# Designing a minibinder against a Sphingomonadaceae ABC-three component system protein

The target is an ABC-three component system protein from Sphingomonadaceae, or possibly one domain of it.

Target sequence: MTSLSINQKGASAGGDVVARDKVSVTNVYNGAASTLQRLWDRLEEEIRTDTVTRDWVDNLQFFREKVAVDGVVGLEDKLKHAGRASDTLMAMRQKEMFVKLLSRYELFSSAQEILAFCLHRIQHEFDTYISPKLGELTKAEIDAIISERVVYPVINDCGAGVFQLNHGLVLGMIYWLGEQCFVRWHS

Starting minibinder: MTPEERYYERRRAAFVRFGQHLASASDEYDSGGIPSEAEYRAQIRAALDRYRDELRRIDEEAAQ

Modelled complex:
Amino acid sequence: MTSLSINQKGASAGGDVVARDKVSVTNVYNGAASTLQRLWDRLEEEIRTDTVTRDWVDNLQFFREKVAVDGVVGLEDKLKHAGRASDTLMAMRQKEMFVKLLSRYELFSSAQEILAFCLHRIQHEFDTYISPKLGELTKAEIDAIISERVVYPVINDCGAGVFQLNHGLVLGMIYWLGEQCFVRWHS
Amino acid sequence: MTPEERYYERRRAAFVRFGQHLASASDEYDSGGIPSEAEYRAQIRAALDRYRDELRRIDEEAAQ
């Protein structure tokens, strides 16, 4: 029962998710995945040798620059405007988990590049699949799309190595991007 | 392919090209084909600008 149920559930959900993930992962692997593996290898060396930098790579600096105001300041108020006030406490904690990860690793240039790629992937998927639907779907439907299109693919593509990305940490990255005005929760 | 499916495919393709440009710049920097960090950073910035421009064009065309 358990292994067959897991296979059927995985195959059914994996059929849609695997087929979409397979296409997305294959395309990313053809272009960016080999770069990610080299960056993970370099990061391990940078950590081992304490090779640090104070310079921000252009990809990561992009996200630290403030974007034009989207009319609401701060993560809590953005979530309230989006009808997600009940998520506020956990969202703030998850965002702080990411901020701590960023602070821990930002001195390593390879970590900056890995984090920047993950953030670009998250913003891309959110703007493609979530943003257009925010006024049309329920919170539960949006949360399911976030898990399917953003959280699990980012864990799969970017979760290797010392970051040990998990569901909560990727949500934290989404919330951080929201606070930085690169992801818009309110329509 | 529906207009909605084409829109999603075009955006995904733009992200794939972005990743390919990043990989190419990284390979050329590692191999010495891009001899300086300044030129490497310029290549990364160009890849980002191209990707953003592609998304903007895709979104504008989908709007009308």

All structures and binding outcomes here are computed predictions, not measurements.

## Step 1: F15→Y/D27→N

On binder helix 1, F15 lies against target F117, H120, R121 and H124, while D27 forms a salt bridge with target R38. The double change is predicted to hurt binding badly. The variant has no reliable placement on the target. Asparagine gives up the charge that pairs with R38, a plausible cost, but the two replacements cannot be separated.

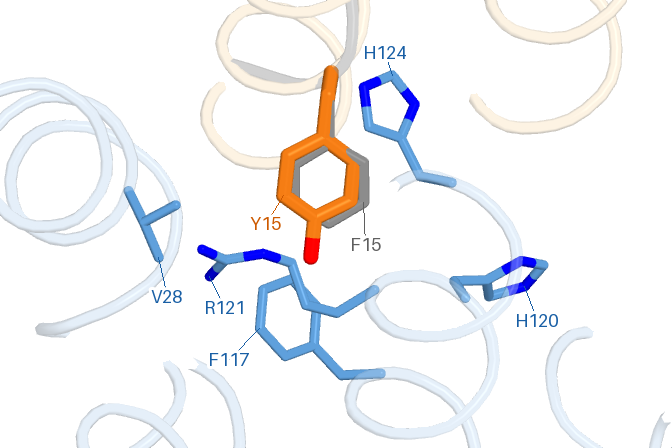
F15→Y overlaid on the earlier pose near target F117, H120, R121 and H124, with the old side chain gray, the new one orange and target residues blue. Throughout, dashed lines are the polar contacts of just the one model drawn; some don't hold up in repeat predictions, and the text doesn't count them.

## Step 2: L22→R/Y51→W

Binder L22, on helix 1, rests on target F117, and Y51, on helix 2, hydrogen-bonds to target H124. Relative to the incumbent, still the starting design, these replacements sharply lower predicted affinity. No convincing complex emerges. Arginine may suit an aromatic contact less well than leucine does, and tryptophan lacks tyrosine's hydroxyl.

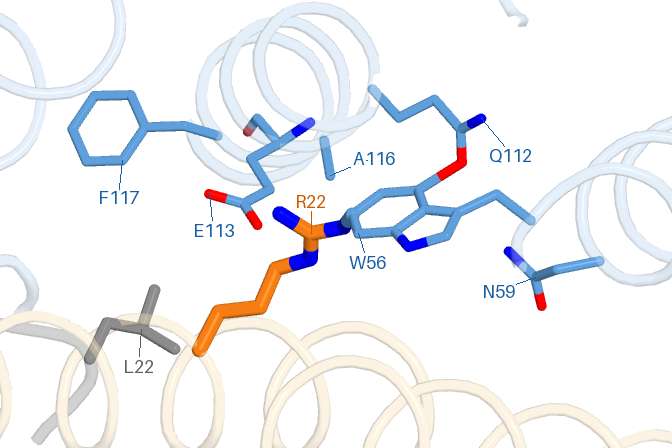
L22→R beside target N59, E113 and F117.

## Step 3: R12→D/I44→V

Binder R12, on helix 1, leans on target V23 and S24, and I44, on helix 2, grazes target N59. The new sequence is predicted to bind more tightly and becomes the incumbent. D12 hydrogen-bonds to target H124 and Y129, despite the like charge of E125 nearby. V44 settles against N59, and binder R45 against target D58. The new hydrogen bonds are an attractive explanation, though valine may contribute.

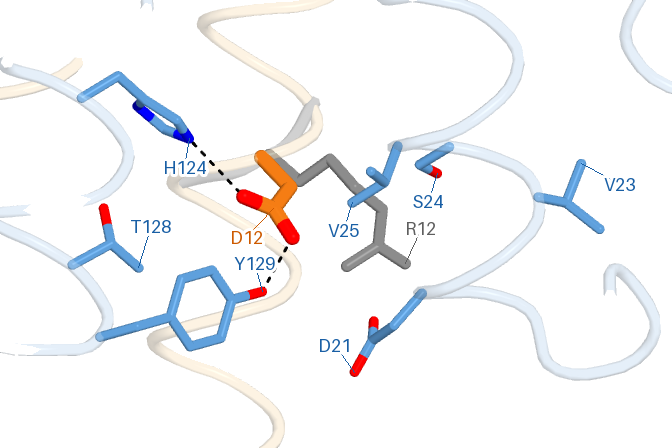
R12→D with target V23, S24, H124 and Y129.

## Step 4: F15→Y/E37→D/R52→H

Binder F15 sits in the target's F117–H124 patch. On helix 2, E37 brushes target S109 and R52 lies on target F62. Predicted affinity weakens, and the incumbent stays. Y15 holds only R121 and H124, D37 finds no steady partner, and H52 keeps F62. Binder Y51 also loses its hydrogen bond to H124, so a thinner contact around that histidine may be the cost.

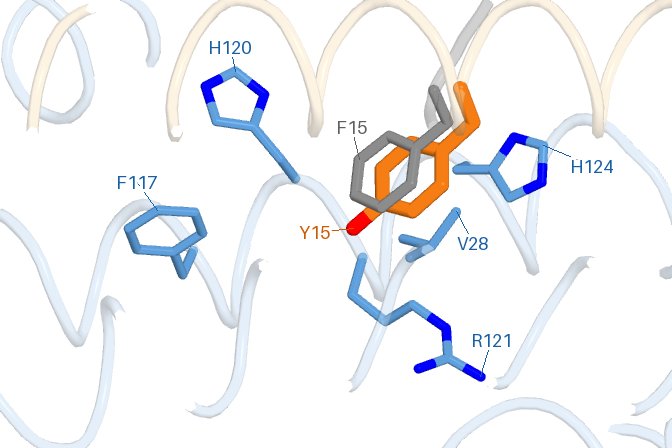
F15→Y with target F117, H120, R121 and H124.

## Step 5: F15→Y/R41→K

The F15 replacement now accompanies one at binder R41, on helix 2, which hydrogen-bonds to the target's W56 backbone and touches V57. This change is heavily damaging to predicted binding. The model cannot place the binder with confidence, leaving no contacts to show whether either replacement or their combination is responsible.

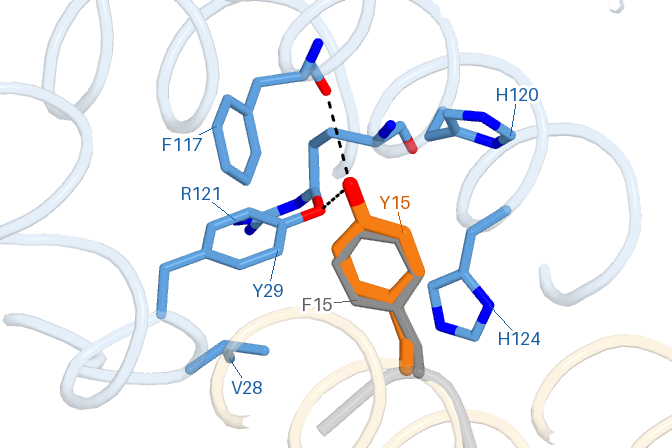
F15→Y among target F117, H120, R121 and H124.

## Step 6: R11→P/L48→M

Binder R11, on helix 1, hydrogen-bonds to and rests on target T128; L48, on helix 2, covers target N59 and F62. Against the incumbent, computed affinity falls steeply. No dependable pose is found. Proline is the natural suspect, since it removes the T128 hydrogen bond and tends to break a helix.

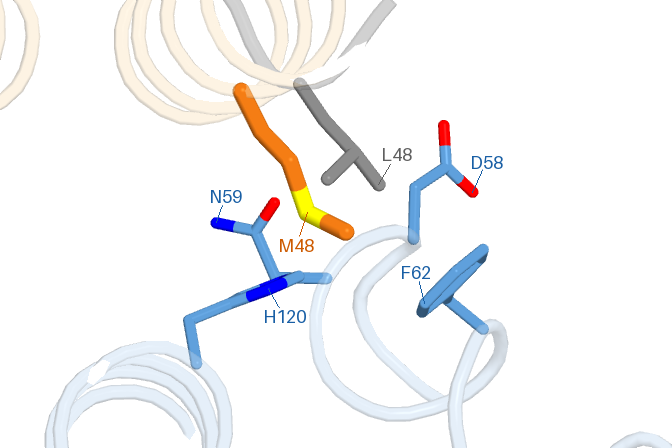
L48→M near target D58, N59, F62 and H120.

## Step 7: R11→Y/F15→L/Q20→V

All three sites are on binder helix 1: R11 holds target T128, F15 fills the F117–H124 patch, and Q20 has no lasting partner. This sequence is expected to bind far more loosely. Its position on the target is unresolved. Altering two neighboring contacts together, and losing the ring at 15, probably matters more than the change at 20.

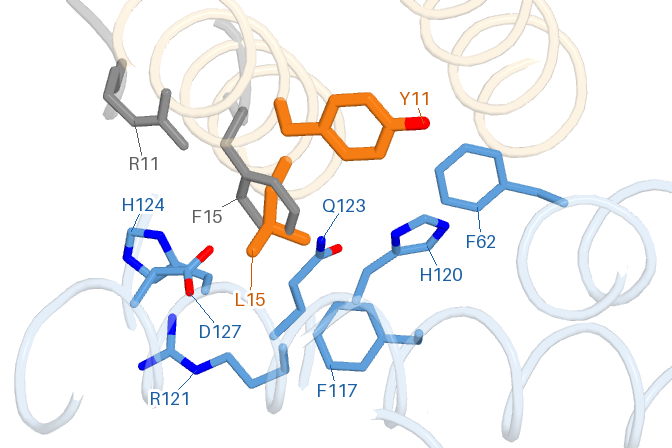
F15→L and R11→Y near target F117, H120, H124 and D127.

## Step 8: F15→E/E37→K

Binder F15 is again on its patch, and E37 only skims target S109. The pair greatly weakens predicted affinity. Without a trustworthy complex we can only infer a cause: glutamate probably substitutes poorly for a ring among the target's phenylalanine and histidines, even with R121 close by.

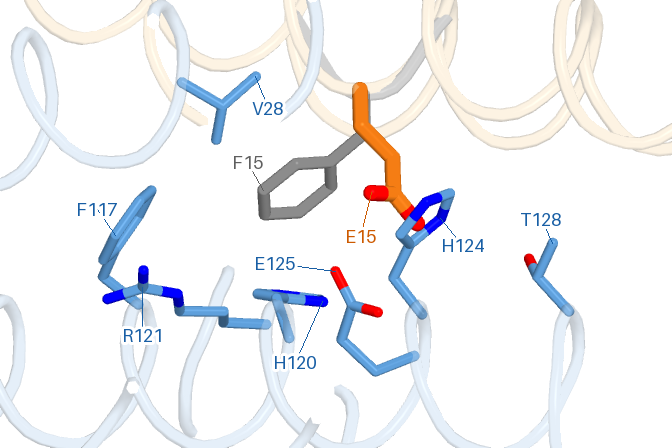
F15→E overlaid on the earlier pose, with target F117, H120, R121, H124 and E125.

## Step 9: F15→V/D27→E

These replacements affect binder F15 and the salt bridge from D27 to target R38. They hurt modelled binding severely. Again no credible pose results. Glutamate preserves the charge, though with a longer reach, so the likelier problem is valine, which is small for this patch and a poor helix former.

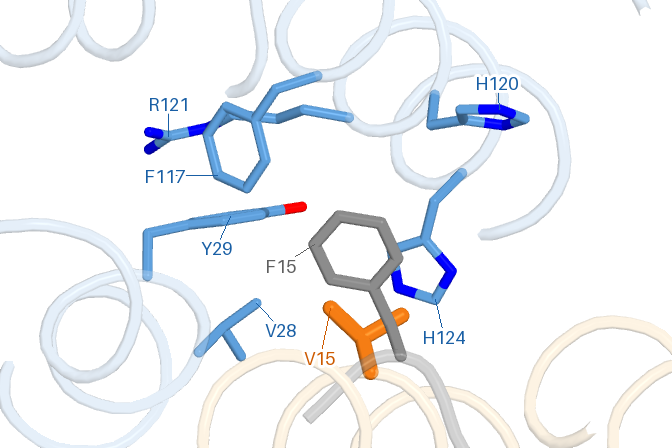
F15→V with target F117, H120, R121 and H124.

## Step 10: E9→D/Y40→D/R52→K

Binder E9, on helix 1, has no stable target contact. On helix 2, Y40 lies against target E113 and R52 against F62. Predicted affinity drops far below the incumbent's. D9 remains unengaged and K52 keeps F62, but D40 loses its contact. The binder's D27 bridge to R38 and R41 bond to W56 also disappear. Exchanging a ring for an acid beside E113 plausibly unsettles this end of the interface.

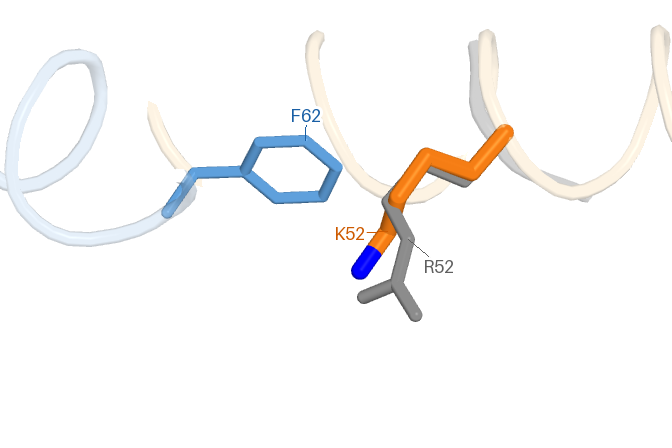
R52→K against target F62.

## Step 11: E4→D/R41→K

Binder E4, early in helix 1, forms a salt bridge with target K133, and R41 engages target W56 and V57. The variant is predicted to bind more loosely. D4 loses its partner, K41 merely grazes V57 and S109, and binder Y8 comes off target Y129. Aspartate may be too short to reach K133, although the lost W56 bond could also count here.

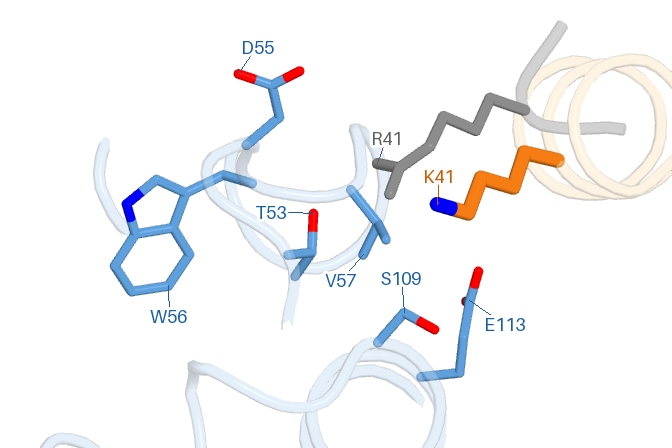
R41→K near target W56, V57 and S109.

## Step 12: V16→F/L22→M

On binder helix 1, V16 touches target V28, while L22 now only brushes target N59 and F117. Predicted affinity is essentially unchanged, so the incumbent stays. F16 spans N27 and V28, and M22 remains peripheral. Binder F18 gains target F117 and L48 gains H120, but V44 loses N59. Gains and losses seem to cancel.

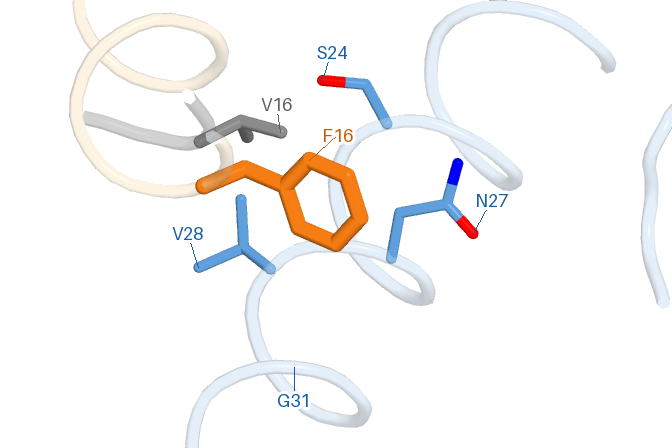
V16→F beside target N27 and V28.

## Step 13: F15→Y/E37→K/L48→M

In the incumbent, F15 occupies the target's F117–H124 patch, E37 skims S109, and L48 covers N59 and F62. The combination helps predicted binding and becomes the incumbent. K37 forms a salt bridge with target D55, M48 adds D58 to its contacts, and Y15 trades F117 for N30. Binder D12 no longer crowds target E125, and A23 gains A32 and T35. Placing a positive charge by an acidic loop is a plausible benefit. Yet each replacement has appeared in a losing variant, so context evidently matters and none earns sole credit.

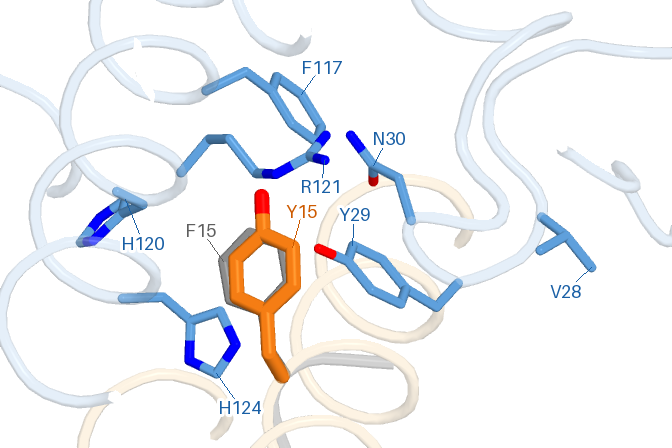
F15→Y with target N30, H120, R121 and H124.

## Step 14: Y8→K/R41→K

Binder Y8, on helix 1, lies on target T128 and Y129. R41 bonds to the W56 backbone and now also pairs with target D58. The replacements raise predicted affinity over the incumbent's, and both are carried forward. K8 keeps tyrosine's partners but approaches the like charge of target K133. K41 rests on D58 without either of arginine's polar bonds. These contacts do not explain the gain.

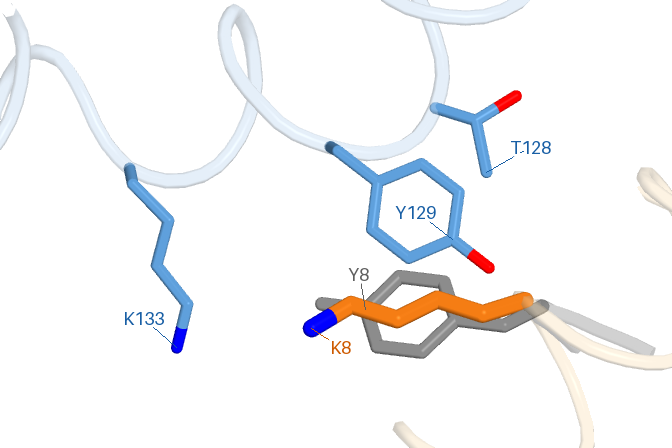
Y8→K with target T128, Y129 and K133.

## Step 15: D27→P/K41→E

Binder D27 bridges to target R38 and hydrogen-bonds to T35, while K41 lies on target D58. This sequence is predicted to bind much more loosely. The binder shifts: P27 meets target L39 and R42 instead, E41 scarcely reaches D58, and binder A23, S26 and D30 lose contacts with T35, E113 and R38, respectively. Proline probably distorts helix 1 while removing its salt bridge, and glutamate may be repelled by D58.

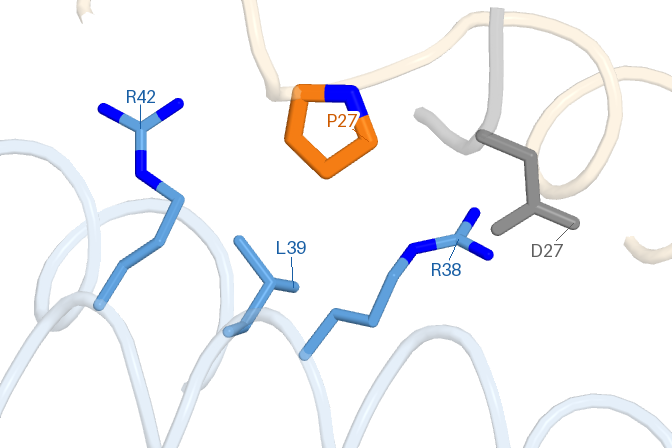
D27→P near target R38, L39 and R42, with the old binder overlaid on the new pose.

## Step 16: G19→I/E28→R

On binder helix 1, G19 makes only glancing contact with target F117, and E28 has no steady partner. The pair improves predicted affinity and is kept. I19 fits against target A32 and F117, and binder A23 also closes onto A32. R28 remains unengaged. Isoleucine probably fills a hydrophobic gap left by glycine, though it is not tested alone.

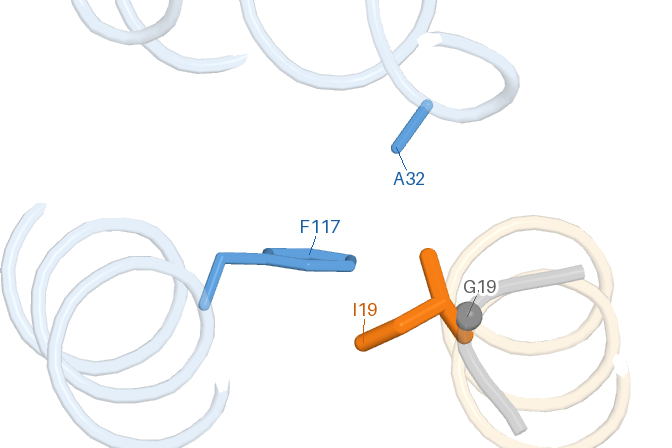
G19→I against target A32 and F117.

## The resulting design

The best design carries Y8→K/R12→D/F15→Y/G19→I/E28→R/E37→K/R41→K/I44→V/L48→M. It is predicted to bind far better than the starting sequence, with a confidently modelled interface.

Its sequence: MTPEERYKERRDAAYVRFIQHLASASDRYDSGGIPSKAEYKAQVRAAMDRYRDELRRIDEEAAQ

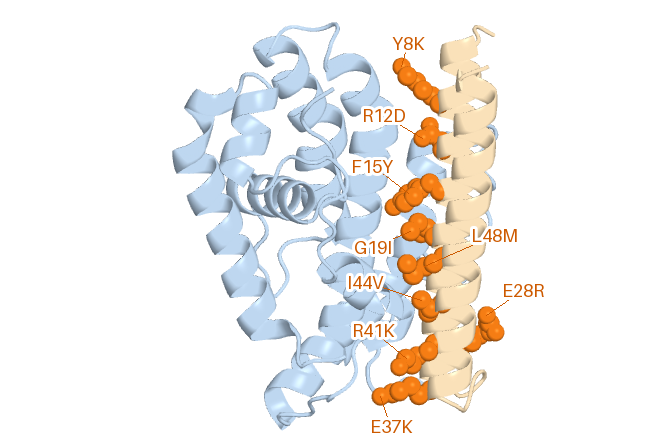
The whole final complex, with the target pale blue, the binder pale orange and side chains that differ from the start as orange spheres.

## What this target wants

Along binder helix 1, the predictions favor an aromatic ring at 15 against target H120, R121 and H124, with hydrophobic side chains at 19 and 22 on F117. Polar contacts flank this core. On one side, binder E4 reaches target K133, R11 bonds to T128, and D12 bonds to Y29, H124 and Y129. On the other, binder D27 and D30 pair with target R38, and D30 also with R42.

Along helix 2, they favor positive charges at 37 and 45 for target D55 and D58, lysine or arginine at 41, tyrosine at 40 for E113, and hydrophobic side chains at 44 and 48 over N59 and F62.

They disfavor helical prolines, non-aromatic residues at 15, acids at 40 or 41, a shorter acid at 4, and replacing D27. Every step combines replacements, so these preferences are inferences, and even a conservative exchange can fare differently in different company.